Designing a minibinder against a cation:proton antiporter regulatory subunit

A tryptophan on a short helix was the most distinctive residue of the site, lying beside largely hydrophobic strands and a loop rich in small residues and proline. The target was a cation:proton antiporter regulatory subunit from Paenibacillaceae, possibly a single domain of it, and the binder had 86 residues and three helices. Every structure and outcome here was computed, and none was measured.

Target sequence: MEIKVGESSHARGKTIANLQLWQQTGATIIALRRGTEISISPGPHVILREDDILVVVGDEQVQRRTDLFINQAAET

Starting binder sequence: SDEPEEKLIKRIAKFFKKFGKVFGKFRGAKNPKERAKYFERGLKKLKKEAKDDDDEELEKAVDKIKDNFPENVKEYLKYSDDDDDD

The predicted pose of the binder on its target:
């Protein structure tokens, strides 16, 4: 499953560790696509940017929770 | 397009979708450590498939994910367990 970090995403500017994706959704990130480059298994210190594409794996519930979590608009 | 890295990632994702159906039906991974163990088991099976197919790039990709995965989990757990901040 590929999830784009949108312009309004609250994930923008956070590291993978700060996002707490495991705890919030249970998703496993296996790759990060940025433009034409693909990084397999990005580290926890990688900072997410707009238009980054997260490649995640998980069961159906995890995938849906991850999509909702990442595509959540930034609050305030 | 058919970039080699994109094919590797799609193959890994497809494998885990199929693998997750076998486990996820009854045992949805509820905590990060159990998900990590499930994912590690899947990586071992996928590495064996890559060796059988003589797919060196997939083997390297699986190894990289395996090497980073336990450290990523530890980092997440440290932040969760270290709930006392100043």
């Amino acid at each position: 499953m590929e999830i784009k970090v949108g312009e309004s995403s609250h994930a923008r500017g956070k590291t993978i560790a700060n996002l707490q994706l495991w705890q919030q959704t249970g998703a496993t990130i296996i790759a990060l696509r940025r433009g034409t480059e693909i990084s397999i298994s990005p580290g926890p210190h990688v900072i997410l940017r707009e238009d980054d594409i997260l490649v995640v794996v998980g069961d159906e519930q995890v995938q849906r929770r991850t999509d909702l979590f990442i595509n959540q608009a930034a609050e305030t | 397009s058919d970039e080699p890295e994109e094919k590797l990632i799609k193959r890994i994702a497809k494998f885990f979708k199929k693998f997750g159906k076998v486990f996820g039906k009854f045992r949805g991974a509820k905590n990060p450590k159990e998900r990590a163990k499930y994912f590690e088991r899947g990586l071992k099976k996928l590495k064996k498939e890559a060796k059988d197919d003589d797919d060196e790039e997939l083997e390297k990709a699986v190894d990289k994910i395996k090497d980073n995965f336990p450290e990523n989990v530890k980092e997440y757990l440290k932040y969760s367990d270290d709930d006392d901040d100043d």

The binder's first helix lay across the target's strands, its second approached target Trp22, and its third ran from the loop at target Ser41 to that same tryptophan. Each trial made replacements in the best binder so far, called the reference, and was compared with it.

Trial 1 was R35M+F69Y. Binder Arg35 lay against target Trp22 and Gly26, near the like-charged Arg65, and binder Phe69 touched target Trp22 and Thr28. The bottom line was poorer predicted binding. The variant could not be placed reliably, so its contacts were unknown. Losing the arginine or adding a hydroxyl may have disturbed the fit around the tryptophan.

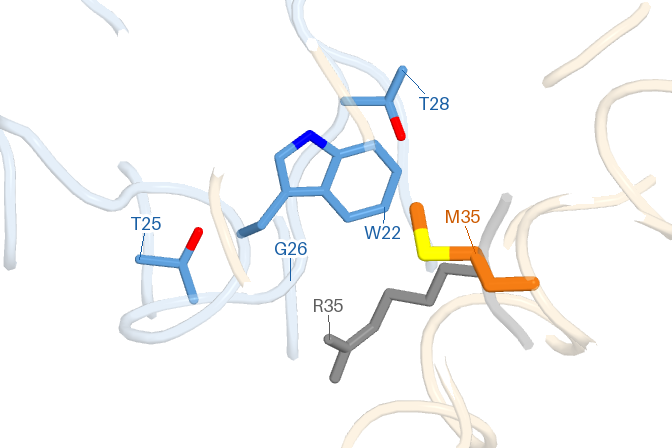
R35M near target Trp22, Gly26 and Thr28, with the variant laid onto the earlier pose and the old side chain gray, the new one orange and target residues blue. In every panel, a dashed line is a polar contact in that particular model; only those that persist from model to model count as bonds in the text.

Trial 2 was D2N+A13K. Binder Asp2 had no lasting contact, and Ala13 only grazed target Ile30 and Val57. With these introduced, predicted affinity rose, and the variant became the reference. Asn2 hydrogen-bonded to the backbone of target Thr36 and touched Ile38, while Lys13 reached across target Val55 to form a salt bridge with Glu2. Both replacements plausibly helped by reaching unused polar partners.

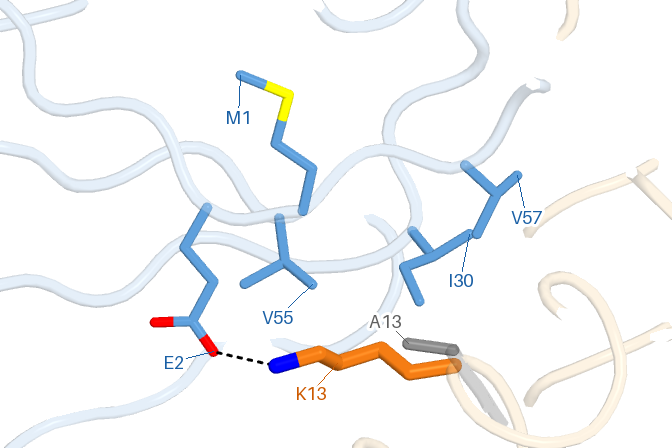
A13K with target Glu2, Ile30, Val55 and Val57.

Trial 3 was I9V+R35V. Binder Ile9 nestled among target Ala31, Ile38 and Ile40, and Arg35 still rested on target Trp22 and Gly26. The pair greatly weakened predicted binding. No dependable pose emerged. Valine may have been too short both to fill the hydrophobic patch and to reach the tryptophan, though the two effects could not be separated.

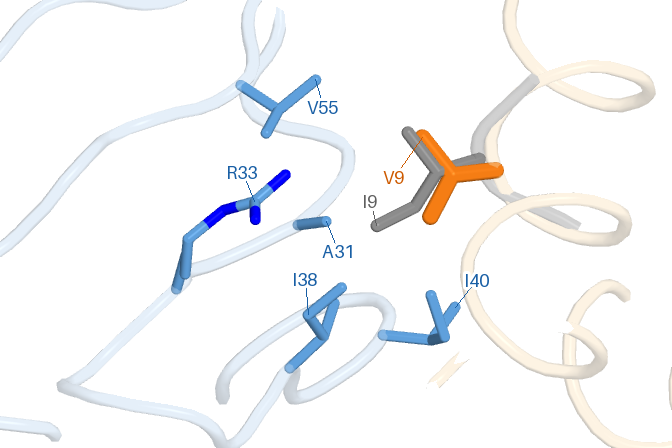
I9V with target Ala31, Ile38, Ile40 and Val55.

Trial 4 was K13E+N68I. Binder Lys13 paired with target Glu2 and touched Val55, and binder Asn68 hydrogen-bonded to the backbone and side chain of target Ser41. The result was a large predicted loss relative to the reference. The binding mode was again uncertain. Glutamate would face another acid, and an isoleucine side chain cannot form hydrogen bonds, so either could have been responsible.

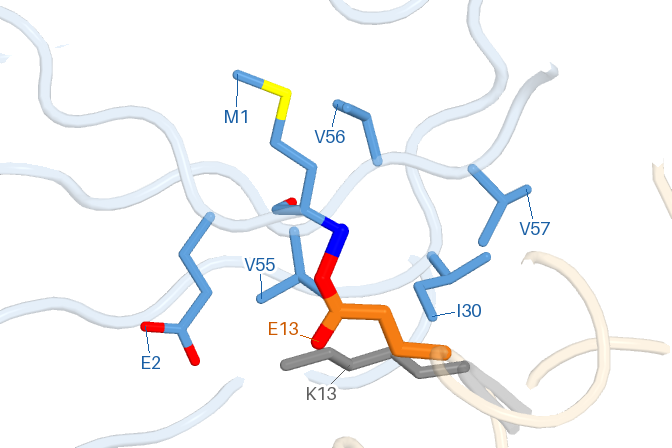
K13E with target Glu2, Ile30, Val55 and Val57.

Trial 5 was E5F+P70V. Binder Glu5 leaned on target Ile38, and Pro70 brushed target Trp22 and Gln23. On balance, predicted binding was poorer. Phe5 kept the Ile38 contact without finding a new partner, and Val70 had no stable contact. The ring apparently added little, and removing proline may have altered the local backbone.

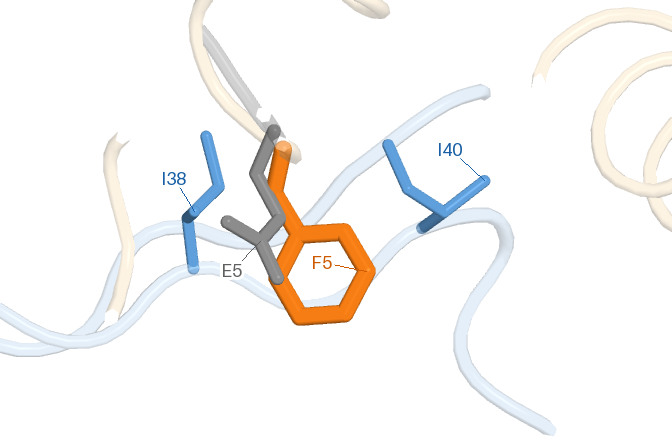
E5F beside target Ile38 and Ile40.

Trial 6 was E5K+F15L, changing the same binder glutamate beside target Ile38 and a phenylalanine with no persistent contact. Modelled affinity rose, and both replacements were carried forward. Lys5 still lay along target Ile38 and now also hydrogen-bonded to its backbone, while Leu15 stayed off the target. Lysine probably suited this strand because its carbon chain can cover an isoleucine while its amine reaches a carbonyl. An indirect contribution from Leu15 remained possible.

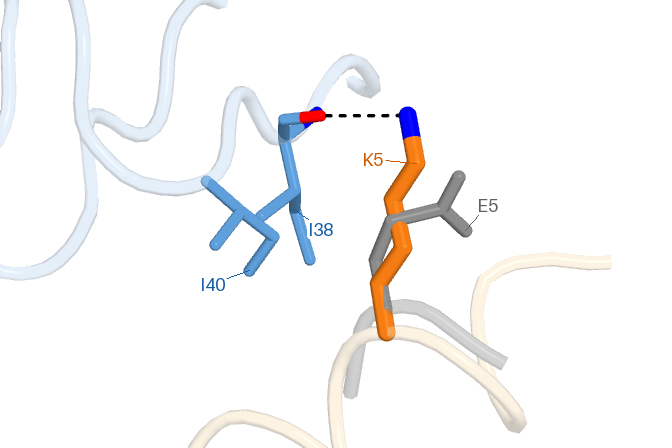
E5K beside target Ile38 and Ile40.

Trial 7 was F39Y+I65V. Binder Phe39 touched target Trp22 and Thr28, and Ile65 met target Ile30 and made a backbone hydrogen bond to Ser41. The replacements left predicted binding about as it was, and the reference stayed. Tyr39 kept the tryptophan contact and hydrogen-bonded to target Thr28, while Val65 kept its backbone bond but lost Ile30. A small gain and loss may have cancelled.

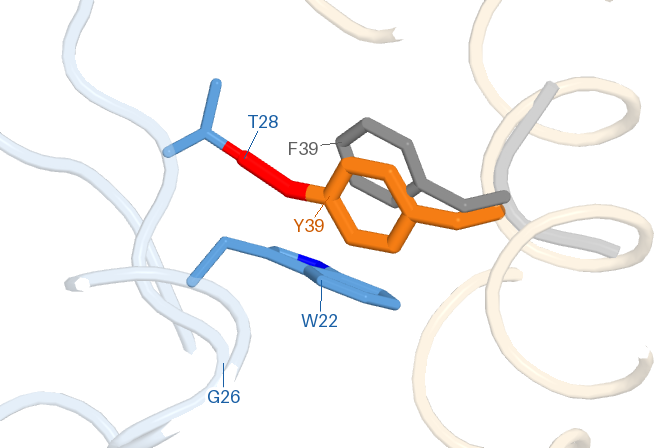
F39Y with target Trp22, Gly26 and Thr28.

Trial 8 was I9M+R27H. Binder Ile9 sat against target Ala31 and Ile40, and Arg27 had no regular partner in this reference. The comparison gave a predicted loss. Met9 kept target Ala31 but exchanged Ile40 for Arg33 and Val55, and His27 touched target Asp59 and Val62. Together with the valine trial, this suggested that the patch preferred the size and shape of isoleucine, although neither replacement was tested alone.

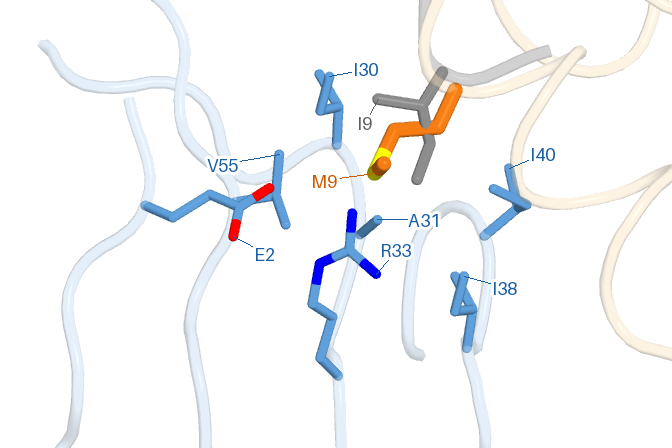
I9M with target Ala31, Arg33, Ile40 and Val55.

Trial 9 was F39M+K64R. Binder Phe39 contacted target Trp22 and Thr28, while Lys64 hydrogen-bonded to the backbone of target Ile40 and touched Ser41. Overall, predicted binding was essentially unaffected, so neither was kept. Met39 retained only Thr28, but binder Phe26 now reached the tryptophan, and Arg64 added hydrogen bonding to target Ser41. These contacts may have compensated for the missing ring.

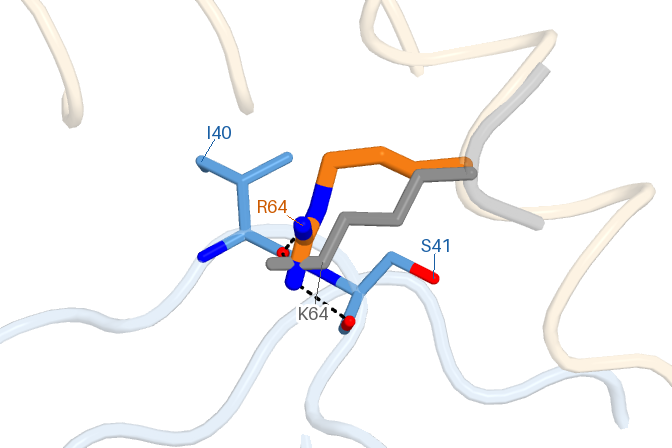
K64R beside target Ile40 and Ser41.

Trial 10 was E6I+Y76F. Binder Glu6 formed a salt bridge with target Arg33 and touched Ile38, and Tyr76 rested on target Gln23. With the pair in place, computed affinity held steady, leaving the reference unchanged. Ile6 kept only the Ile38 contact, and Phe76 stayed against Gln23. The salt bridge seemed dispensable here, perhaps because a compact hydrophobic side chain made up for it.

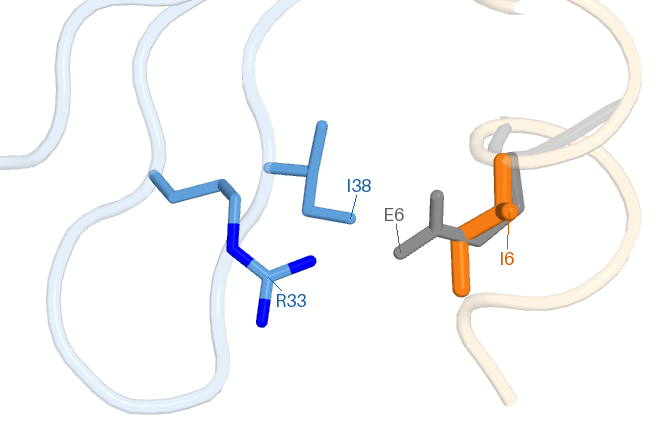
E6I with target Arg33 and Ile38.

Trial 11 was F69E+N72Q. Binder Phe69 touched target Trp22, and Asn72 made a backbone hydrogen bond to target Gln23 and lay against Pro44. Predicted binding was left much the same, and the variant was set aside. Glu69 had no lasting contact, Gln72 hydrogen-bonded to Gln23, and binder Pro70 moved against the tryptophan. The third helix may have adjusted enough to do without Phe69.

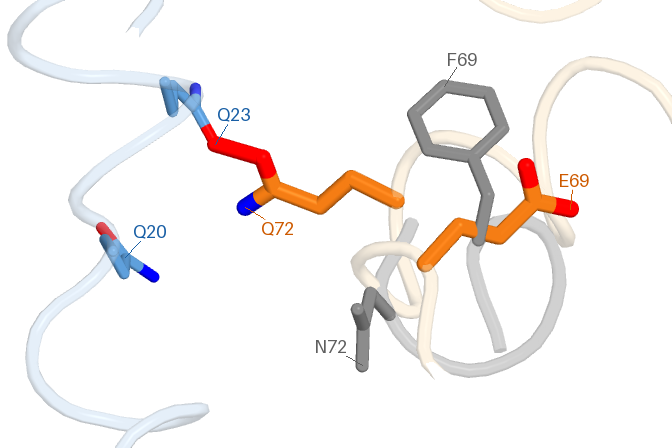
N72Q, from F69E+N72Q, near target Gln20 and Gln23, with the old binder laid onto the new pose.

Trial 12 was E6W+V73L. Binder Glu6 paired with target Arg33 beside Ile38, and Val73 touched target Trp22 and Gln23. The outcome was a predicted loss against the reference. Trp6 lay against Arg33 and Ile38 with no salt bridge, and Leu73 lost hold of the target. Since isoleucine had been tolerated at position 6, the bulk of tryptophan or a poor fit of leucine was a likelier cause than the lost charge.

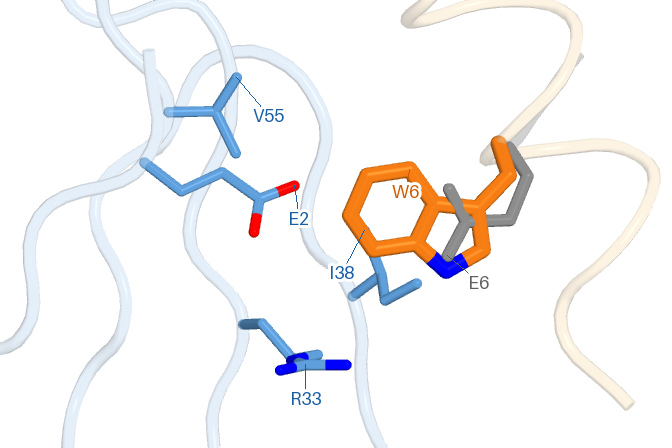
E6W with target Arg33, Ile38 and Val55.

Trial 13 was F39H+N72D, changing the binder phenylalanine against target Trp22 and Thr28 and the asparagine between target Gln23 and Pro44. The net effect on predicted binding was negligible, and neither was adopted. His39 preserved both contacts and hydrogen-bonded to Trp22, while Asp72 bonded to Gln23 but left Pro44. New hydrogen bonds may have brought little because polar groups must give up water to form them.

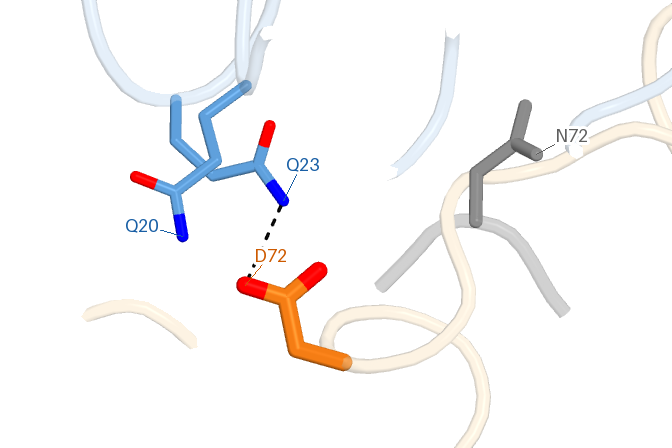
N72D near target Gln20 and Gln23, with the old binder laid onto the new pose.

Trial 14 was E34R+N72I. Binder Glu34 had no consistent contact, and Asn72 still bridged target Gln23 and Pro44. Predicted affinity rose, making this variant the reference. Arg34 remained unengaged, and Ile72 kept the backbone bond to Gln23 and the contact with Pro44. Elsewhere, binder Phe26 settled against target Trp22 and Gly26, although binder Lys64 and Asn68 lost some hydrogen bonding. Isoleucine probably suited the proline ring better than the polar residues tried there, but the share due to Arg34 was unknown.

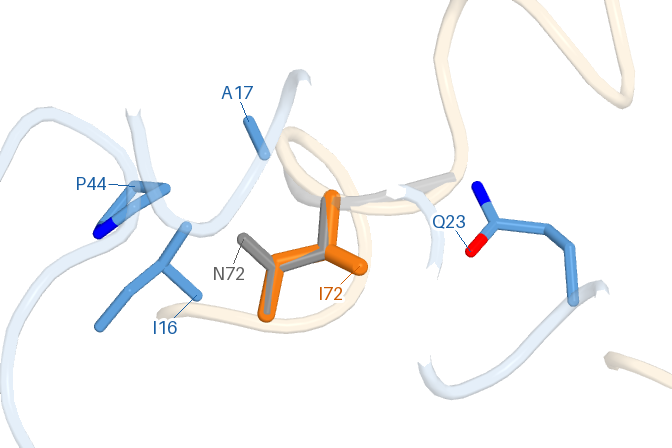
N72I with target Ile16, Ala17, Gln23 and Pro44.

Trial 15 was K5I+F39V. Binder Lys5 bonded to the backbone of target Ile38 and touched Ile38 and Ile40, and Phe39 spanned target Trp22 and Thr28. These replacements weakened predicted binding. Ile5 kept the hydrophobic contacts without the hydrogen bond, and Val39 reached only Trp22. A purely hydrophobic residue again seemed inadequate at position 5, and valine was smaller than anything tolerated at 39.

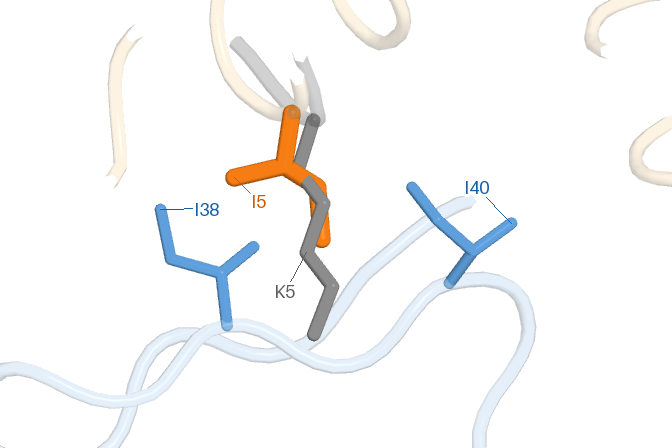
K5I beside target Ile38 and Ile40.

Trial 16 was R27L+V73M. In this reference binder Arg27 formed a salt bridge with target Asp59, and Val73 touched target Trp22. The variant showed a large predicted loss. Leu27 met target Val62 in place of the aspartate, and Met73 touched Trp22 and Gln23, while binder Arg35 lost its backbone bond to Trp22. The missing charge may have mattered, as may crowding at 73, where both larger residues appeared in weaker designs.

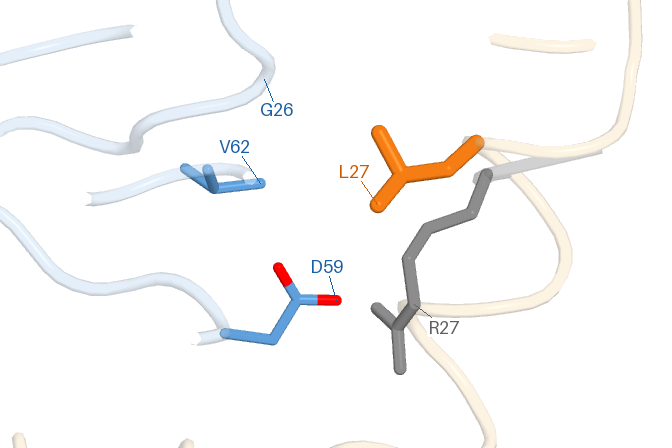
R27L with target Gly26, Asp59 and Val62.

Trial 17 was G24K+K44E, at two binder positions with no sustained target contact. The bottom line was no appreciable change in predicted binding, and the reference stood. Neither new side chain engaged the target, which probably explained the tolerance.

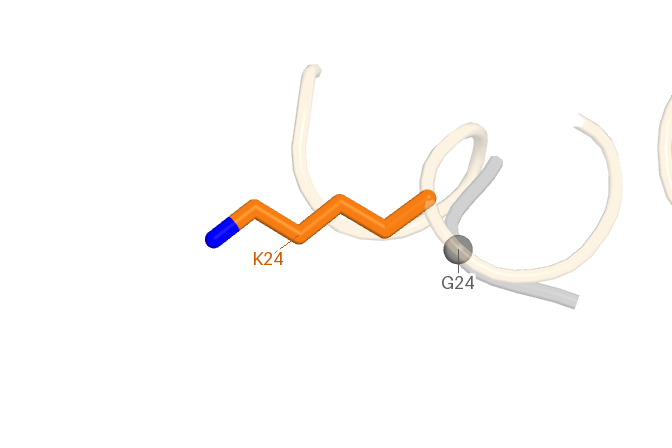
G24K, with no target residue close enough to be drawn.

Trial 18 was K13L+N68T. Binder Lys13 now only skimmed target Glu2, Ile30, Val55 and Val57, while Asn68 bonded to the backbone of target Ser41 and Pro42 and touched Pro44. With these introduced, modelled affinity fell sharply. Leu13 rested on target Ile30, and Thr68 touched Gly43 without the backbone bonds. Threonine probably could not reproduce the amide's reach into the loop. However, positions 13 and 68 had changed together in trial 4 too, so their effects stayed entangled.

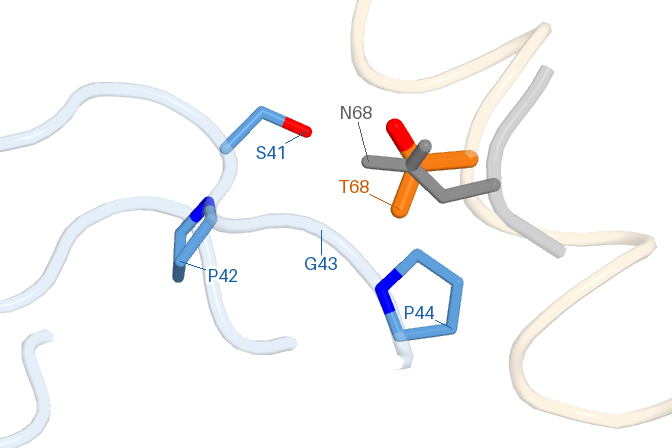
N68T with target Ser41, Pro42, Gly43 and Pro44.

Trial 19 was I65V+Y76F. Binder Ile65 lightly contacted target Thr28, Ile29, Ile30 and Ser41, and Tyr76 lay against target Trp22 and Gln23. The pair weakened predicted binding. Val65 made a backbone hydrogen bond to Ser41, Phe76 kept only Gln23, and binder Phe26 lost target Gly26. Each replacement had been tolerated in another pairing on an earlier reference, so the cost may have depended on context, perhaps through thinner cover of the tryptophan.

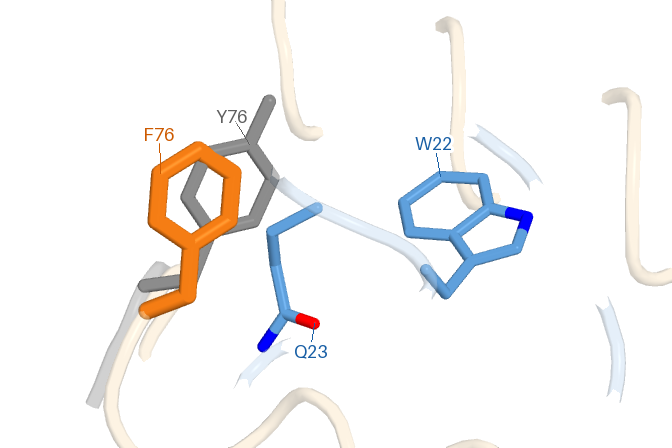
Y76F beside target Trp22 and Gln23.

The best design overall came from trial 14 and carried D2N+E5K+A13K+F15L+E34R+N72I. It was predicted to bind far better than the start, with a confidently modelled interface.

Final binder sequence: SNEPKEKLIKRIKKLFKKFGKVFGKFRGAKNPKRRAKYFERGLKKLKKEAKDDDDEELEKAVDKIKDNFPEIVKEYLKYSDDDDDD

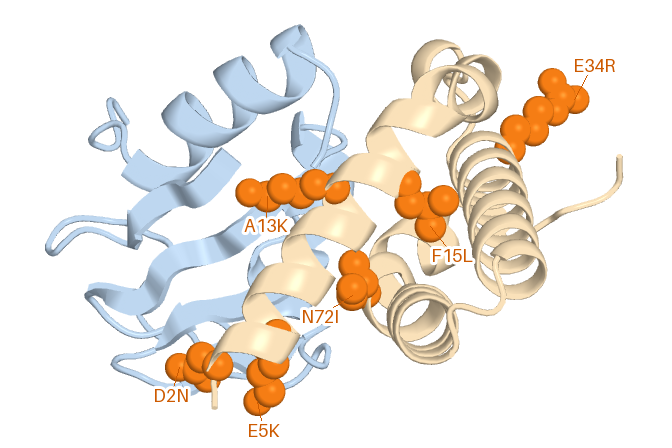
The whole final complex, with the target pale blue, the binder pale orange and side chains that differ from the start as orange spheres.

The predictions favored a hydrophobic core bordered by side chains able to bond to the target's backbone, with the caution that every replacement was tested in a pair. Along the target's strands, binder Ile9, Ile12 and Phe16 supplied the core, flanked by Asn2 and Lys5 as hydrogen-bond donors. Positive charge was favored at binder 13, near target Glu2, and at 27, near target Asp59. Around target Trp22, the preferred set was binder Phe26, Arg35, a ring or methionine at 39, a compact Val73 and Tyr76. At the loop from target Ser41 to Pro44, the predictions favored the amide of binder Asn68 and a hydrophobic Ile72.

The changes to avoid, on the same predictions, were shortening or lengthening binder Ile9, placing a purely hydrophobic residue at 5 or tryptophan at 6, shrinking 39 to valine, enlarging Val73, and giving up Lys13, Arg27, Arg35 or Asn68.